The target is a CheW-like domain-containing protein from an unclassified Nitrospirota bacterium, and the sequence used may be a single domain of it. The site is mainly a surface of beta strands, with a little adjoining helix and loop, where hydrophobic and charged side chains lie together.

Target sequence: MLSFRLGAEEYAVLVEDVKEVLKNRDLTSVPNAPDYVLGVTSLRGPILPVIDLCTRLGFPAGLRDEKSRILVLSLNDEDTGIVVDRVTGVVRIHPDAIRPVPDTIERGAEFLKGIARKNDKLYILLDVEKALGV

The starting minibinder, 81 residues long: SEEERNRRVEALLAELKPELDKIFEKYRDEAPDAGMSYVEILESAKRPEEFPFDVADALPDDMFTEVMLVLIRLIEKFLNQ

The predicted pose of the binder on its target:
Amino acid sequence: MLSFRLGAEEYAVLVEDVKEVLKNRDLTSVPNAPDYVLGVTSLRGPILPVIDLCTRLGFPAGLRDEKSRILVLSLNDEDTGIVVDRVTGVVRIHPDAIRPVPDTIERGAEFLKGIARKNDKLYILLDVEKALGV
Amino acid sequence: SEEERNRRVEALLAELKPELDKIFEKYRDEAPDAGMSYVEILESAKRPEEFPFDVADALPDDMFTEVMLVLIRLIEKFLNQ
Repeated sequence: MLSFRLGAEEYAVLVEDVKEVLKNRDLTSVPNAPDYVLGVTSLRGPILPVIDLCTRLGFPAGLRDEKSRILVLSLNDEDTGIVVDRVTGVVRIHPDAIRPVPDTIERGAEFLKGIARKNDKLYILLDVEKALGV
Repeated sequence: SEEERNRRVEALLAELKPELDKIFEKYRDEAPDAGMSYVEILESAKRPEEFPFDVADALPDDMFTEVMLVLIRLIEKFLNQ
């Protein structure tokens, strides 16, 4: 899985869902888009929406800087970018290490597949289909 | 085993180097100072369990994108073996 930081937390997605990793870039604003939509960008021709994953999960908007990255995720032949604070690594998470999202997590839990521990780190597993499918 | 790990690392490097060579040749005129990043990537790939994914940060944006995808896929392939 590809791991990334969002705020104080570490998240992960399947590498097979990652089409590209972009450096931060200026986005074209979209009138009347949902508040979690930062804008659109062109990637060698095709235009894709870029979202603020913090806002999507129900948290305050993330800060963007030169170290921010855009993860281009492919879902049902549609590309969507998510802005993350840092790409932190690649990690193998065994299915047996995955635990359900604790009931104490109230914000954004519908967008999460579970939580896993590896090498003294806690990874929040993003449900890409649910996070991007609305 | 140490010997099996070393064979797997050699296989990773043998797969990685041709892909990097293609990308670095494609961007030779746009990234004249990329030689240090090339060396750092290959040296870092000798310890793929601890691979620092910031090694490409100095590369131009389009080159960064191509290099990062190769790194992510090949390091994951190694970790899943």

The binder meets this site with its third helix and the loop before it. All structures and binding effects here are computed estimates, untested by experiment. Each variant changes binder residues in the reference, the best design up to that point, and is compared with it.

What does Glu49Asp/Thr65Ser do to the starting design?

Predicted binding is stronger, and this variant becomes the reference. Loop position 49 has no steady target contact in either form. On helix 3, Ser65 keeps threonine's hydrogen bond to the target's Val21 backbone and its contact with Glu20, but leaves Leu22, while binder Leu69 gains contact with target Lys19. A smaller hydroxyl side chain may let the helix settle better, though the two changes share the credit.

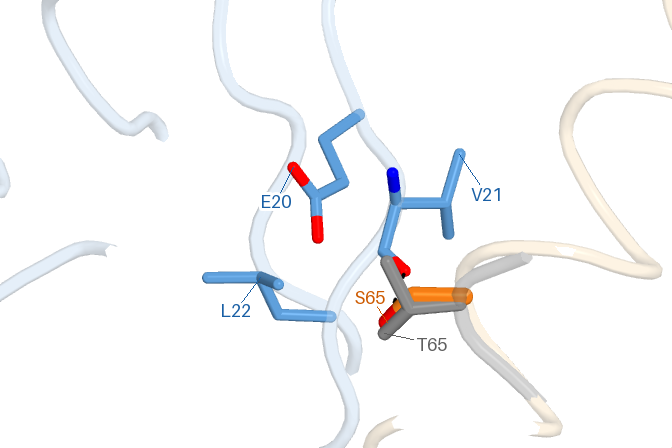
Thr65Ser beside target Glu20, Val21 and Leu22, with the old side chain gray, the new one orange and target residues blue. In every panel, a dashed line is a polar contact in that particular model; the discussion ignores those that don't recur across predictions.

How does Ile72Val/Glu76Val fare on helix 3?

Predicted binding is much weaker, and no reliable bound arrangement emerges. In the reference, Ile72 rests against the target's Leu2, Val15 and Val90, while Glu76 touches both valines and hydrogen-bonds to the Met1 backbone. Valine shortens the first side chain and removes the second's polar group, so either loss could matter.

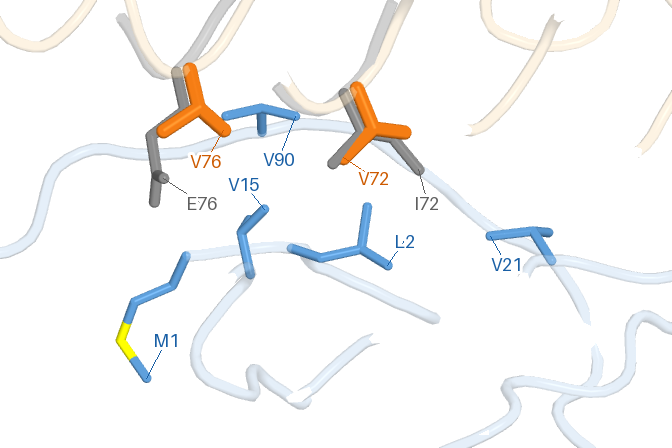
Ile72Val/Glu76Val with target Met1, Leu2, Val15, Val21 and Val90.

What happens with Phe64Met/Leu79Val?

The result is weaker predicted binding. Phe64 spans the target's Val21, Lys23 and Arg69, whereas methionine meets Leu22 and Lys23. Leu79 covers target Val90 and Val91 and makes a backbone hydrogen bond to Arg92, but valine only grazes them. Binder Ile72 also loses Val90, suggesting that the smaller side chains loosen the hydrophobic fit.

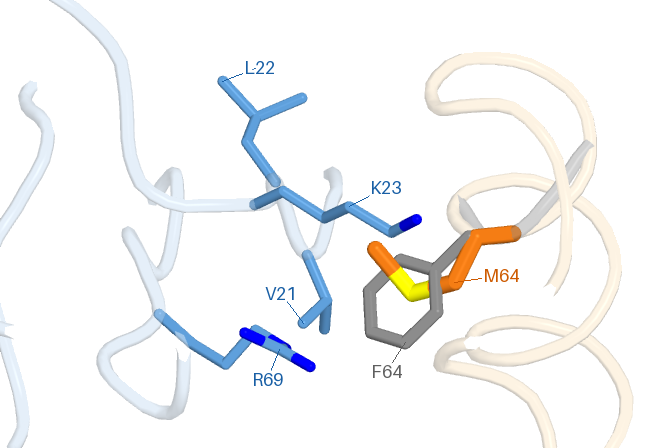
Phe64Met with target Val21, Leu22, Lys23 and Arg69.

What comes of Ser65Ile/Gln81Tyr?

Predicted binding weakens. Ile65 touches the target's Glu20 and Leu22 but has no hydroxyl to bond with the Val21 backbone. Binder Phe64 gains target Leu22, while Asp61 stops resting on Lys23 and Leu69 on Lys19. At the terminus, Tyr81 loses glutamine's faint contact with target Arg92. The missing hydrogen bond is a plausible cause.

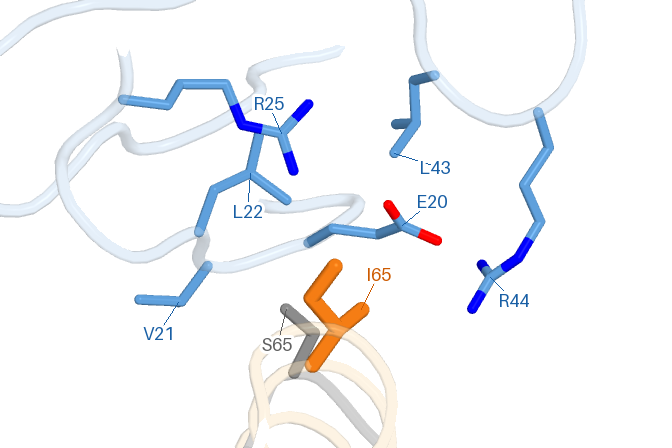
Ser65Ile among target Glu20, Val21, Leu22, Arg25, Leu43 and Arg44.

Where does Leu59Ala/Glu76Ile lead?

It leads to far weaker predicted binding, with no dependable placement on the target. Leu59 bonds to target Lys23 through its backbone, which alanine could also do, so its side chain may instead support the loop's shape. Isoleucine cannot make Glu76's hydrogen bond to target Met1, and its beta branching is less favorable in a helix.

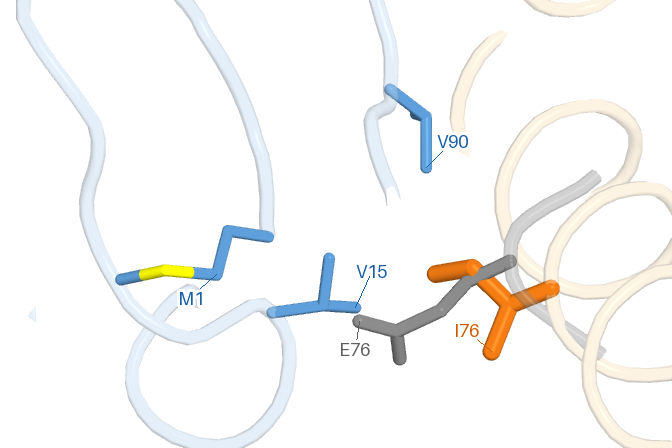
Glu76Ile, laid onto the earlier design's pose, with target Met1, Val15 and Val90.

And Ala58Met/Glu76Leu?

Predicted binding is weaker. Loop position 58 only brushes target Lys23 with either residue. Leu76 keeps the target's Val15 and Val90 and removes a negative charge near Glu16, but loses the Met1 hydrogen bond. Binder Ile75 also leaves Val90, while Leu69 picks up target Glu20. That hydrogen bond may be worth more than relief from charge repulsion.

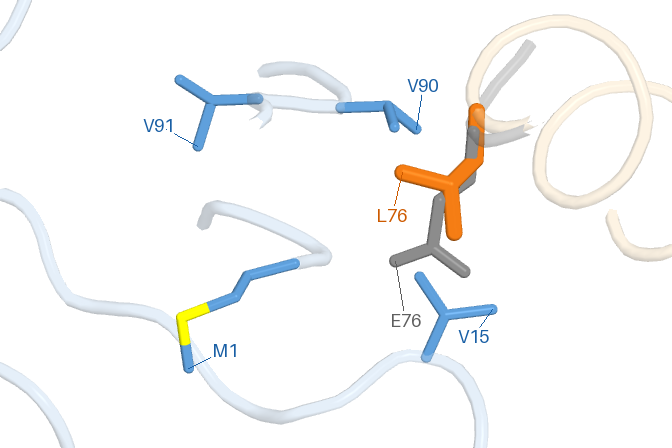
Glu76Leu with target Met1, Val15, Val90 and Val91.

What is the effect of Phe53Tyr/Asn80Leu?

Predicted binding is essentially unchanged, so the reference stays. In the loop, Tyr53 keeps phenylalanine's contacts with the target's Gly89 and Val90 and adds Val87. At the end of helix 3, Leu80 leans on target Arg92, which asparagine hardly reaches. The substitutions appear tolerated, but the extra contact brings no evident gain.

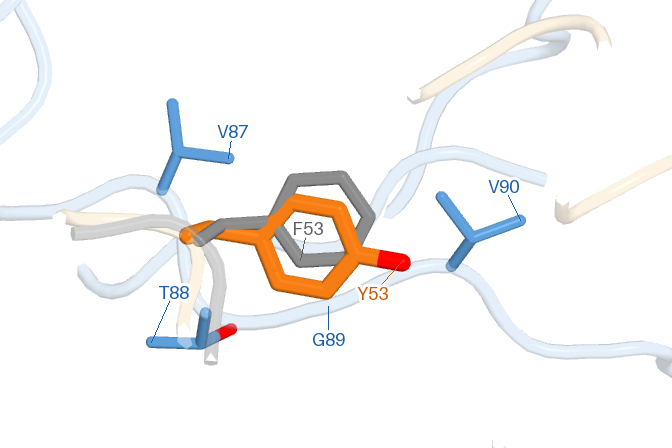
Phe53Tyr with target Val87, Thr88, Gly89 and Val90.

How does the loop respond to Phe53Lys/Leu59Met?

Predicted binding is much weaker, and the binder shifts. Lys53 abandons the target's Gly89 and Val90 for Glu66, probably because a charged chain suits that nonpolar surface poorly. Met59 keeps the backbone bond to target Lys23, but binder Asp57 loses its links to Lys23 and Arg69. New contacts, including a salt bridge from binder Asp61 to target Arg25, apparently fail to compensate.

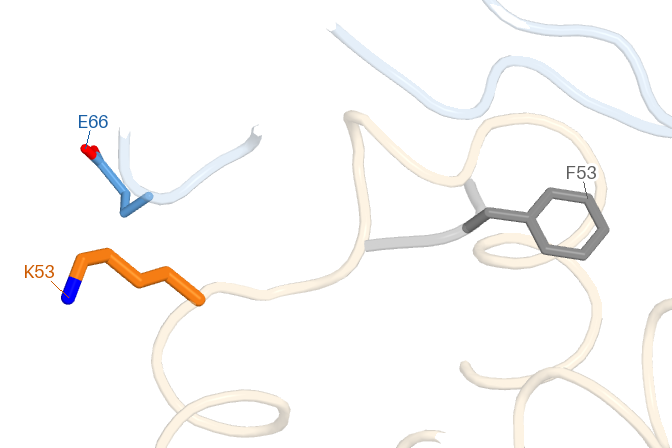
Phe53Lys near target Glu66, with the old binder laid onto the new pose.

What about Asp61Arg/Leu69Ala on helix 3?

The pose moves, and predicted binding is far weaker. Asp61 forms a salt bridge with target Lys23, whereas Arg61 brings a positive charge close to target Arg25. Ala69 only skims the Lys19 that leucine rests against. Binder Ser65 and Met68 both lose their hold on target Val21, so charge reversal and reduced bulk may together unseat the helix.

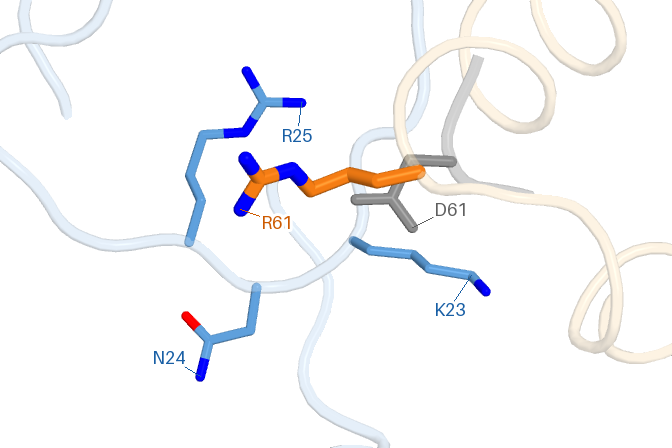
Asp61Arg with target Lys23, Asn24 and Arg25.

How does Leu69Ile/Glu76Asp compare?

Predicted binding is stronger, and this pair joins Glu49Asp/Thr65Ser in the new reference. Ile69 keeps target Lys19 and adds Val18. Asp76 retains the Met1 hydrogen bond and the Val15 and Val90 contacts, and is still near the target's negative Glu16. Binder Asn80 now rests against target Arg92, while Ser65 leaves Glu20. The helix may sit more snugly, but neither change is tested alone.

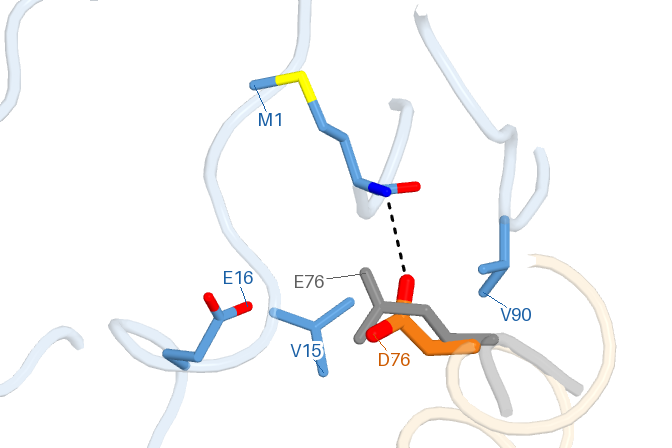
Glu76Asp with target Met1, Val15, Glu16 and Val90.

What follows from Phe64Leu/Ile72Val?

Predicted binding becomes much weaker. Leu64 retains only target Lys23, giving up the Val21 and Arg69 contacts of the aromatic ring. Val72 still reaches the target's Leu2, Val15 and Val90, though with one carbon fewer it may fill the space less well. The visible loss is at position 64, but both variants containing Val72 fare poorly.

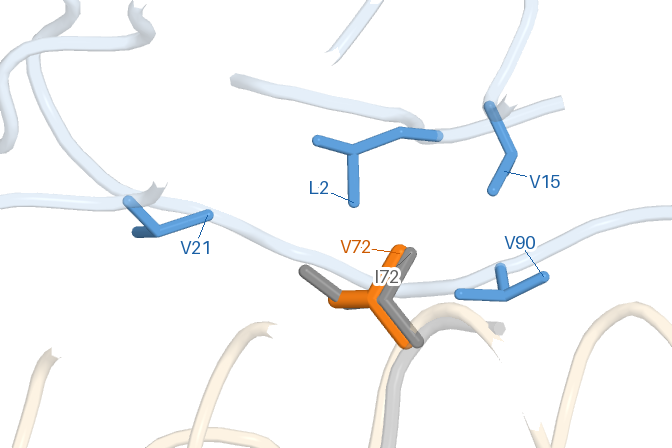
Ile72Val with target Leu2, Val15, Val21 and Val90.

What does Glu40Lys/Glu50Val do?

It leaves predicted binding about level, and is not carried forward. Neither position 40 in helix 2 nor position 50 in the loop steadily touches the target, before or after. That probably explains why even a charge reversal has little effect.

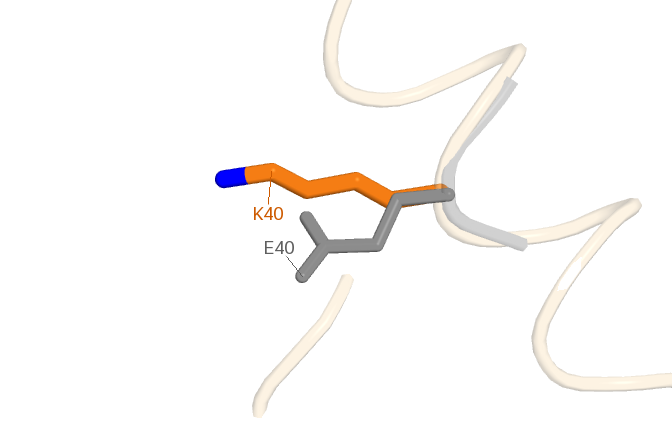
Glu40Lys, with no target residue close enough to draw.

And what of Glu25Asp/Arg47Tyr?

Predicted binding holds about steady, as does the reference. Position 25 in helix 1 and position 47 in the loop make no lasting target contact with either side chain, so their chemistry seems to matter little to the interface.

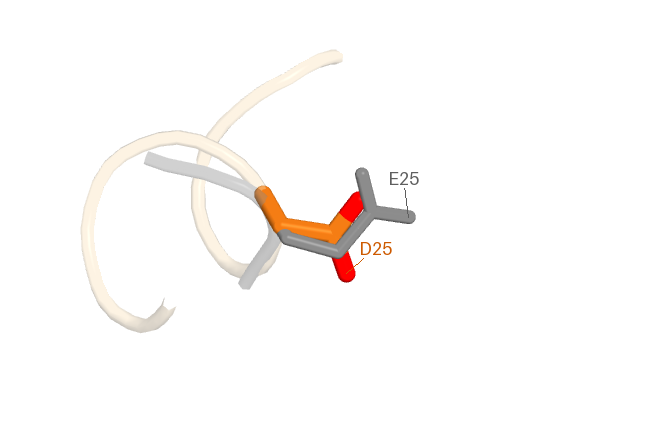
Glu25Asp, with no target residue within drawing range.

What happens when Asp57Glu/Asp76Glu lengthens two acidic side chains?

Predicted binding is weaker. Glu57 keeps the backbone bond to target Lys23 and the salt bridge with Arg69, and Glu76 keeps aspartate's partners, including target Met1. Binder Asn80 does lose target Arg92. The contacts explain little, though the result is consistent with a preference for the shorter acid at 76.

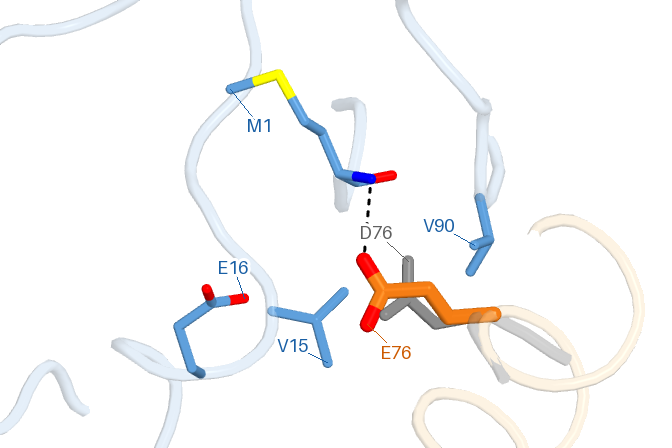
Asp76Glu with target Met1, Val15, Glu16 and Val90.

How does Leu59Arg/Asp76Glu turn out?

Predicted binding is far weaker, and the model finds no convincing complex. Earlier references bind in the model with Glu76, so suspicion falls mainly on Arg59. It could disturb the loop or repel target Lys23, to which Leu59's backbone bonds, but the uncertain pose cannot show this.

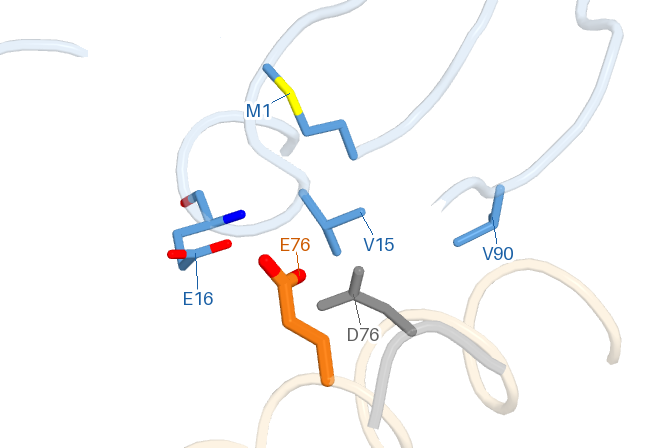
Asp76Glu, laid onto the earlier design's pose, with target Met1, Val15, Glu16 and Val90.

What results from Ser65Asp/Leu79Asn?

Much weaker predicted binding results. Asp65 touches target Leu22 and forms a salt bridge with Arg25, but loses the Val21 hydrogen bond and approaches the negative Glu20. Asn79 trades leucine's cover of target Val90 and Val91 for a hydrogen bond to the Val90 backbone. Binder Asp76 also loses its bond to target Met1, and Asn80 leaves Arg92. The new polar links seem a poor exchange.

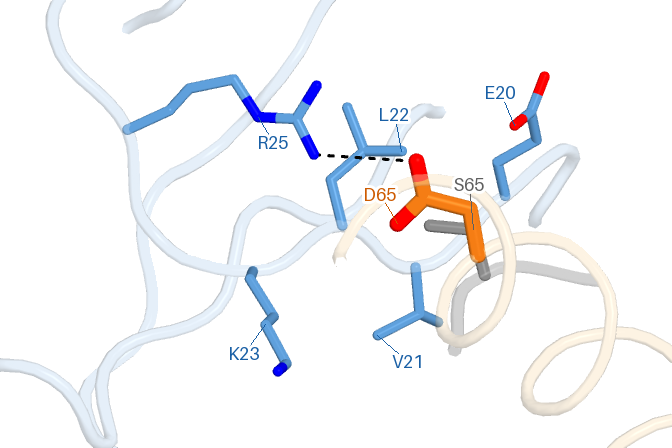
Ser65Asp with target Glu20, Val21, Leu22, Lys23 and Arg25.

What does Phe53Leu/Leu59Gln do in the loop?

Predicted binding is much weaker, with no trustworthy pose. Leu53 lacks the flat ring that lies over the target's Gly89 and Val90. Gln59 puts a polar side chain on the residue whose backbone bonds to target Lys23. Either could unsettle the loop, and their effects cannot be separated.

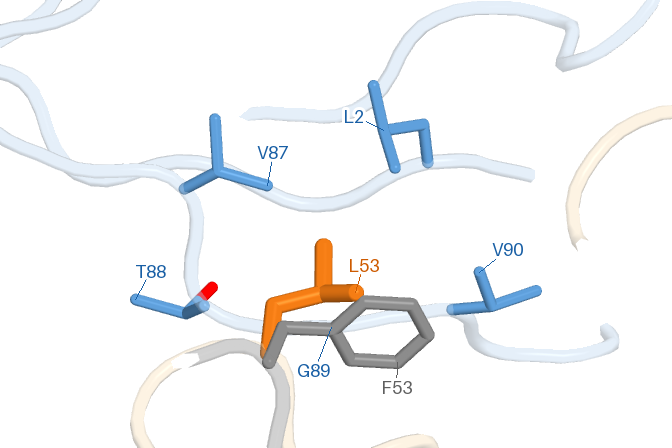
Phe53Leu with target Leu2, Val87, Thr88, Gly89 and Val90.

Where does Asp57Ser/Ala58Tyr leave the design?

Predicted binding is about the same, and the reference is retained. Ser57 keeps the backbone bond to target Lys23 and replaces the salt bridge to Arg69 with a hydrogen bond. Tyr58, like alanine, scarcely meets Lys23. A negative charge at 57 therefore seems dispensable in this pairing.

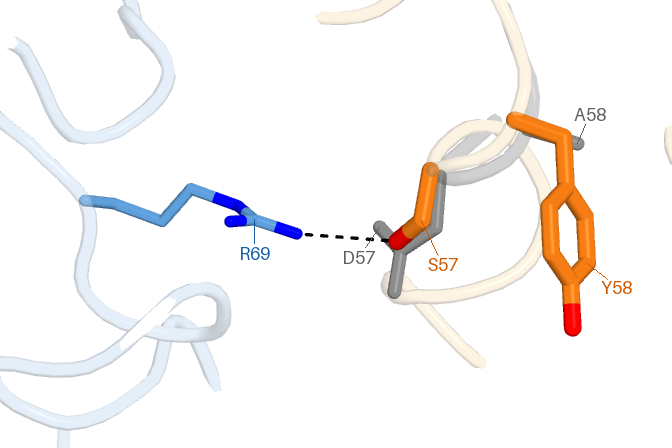
Asp57Ser/Ala58Tyr with target Arg69.

The best design overall carries Glu49Asp/Thr65Ser/Leu69Ile/Glu76Asp. Its predicted binding is stronger than the starting design's, and its interface is modeled with confidence.

Final sequence: SEEERNRRVEALLAELKPELDKIFEKYRDEAPDAGMSYVEILESAKRPDEFPFDVADALPDDMFSEVMIVLIRLIDKFLNQ

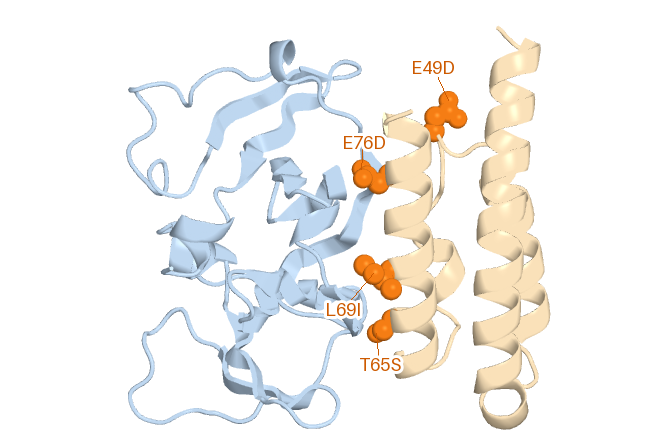
The whole final complex, with the target pale blue, the binder pale orange and side chains that differ from the start as orange spheres.

So what does this target want from a binder? Because the changes come in pairs, preferences at single positions are inferences. The predictions favor a well-filled hydrophobic face on helix 3: Phe64 and Met68 over the target's Val21, Ile69 against Val18 and Lys19, and Ile72, Ile75 and Leu79 around Val90. In the loop they favor phenylalanine or tyrosine at 53, over target Gly89 and Val90, and leucine at 59.

Among the polar contacts, the predictions favor serine at 65 for the target's Val21 backbone, aspartate at 76 for the Met1 backbone despite nearby Glu16, and aspartate at 61 for Lys23. Aspartate or serine at 57 can engage target Arg69, with the backbone at 57 and 59 holding Lys23.

They argue against shrinking the hydrophobic side chains at 64, 69, 72 and 79, placing positive charge at 53, 59 or 61, putting an acid at 65, or replacing the hydrogen-bonding groups at 65 and 76 with nonpolar ones. The changes tried at 25, 40, 47 and 50, which lack steady target contact, make little predicted difference.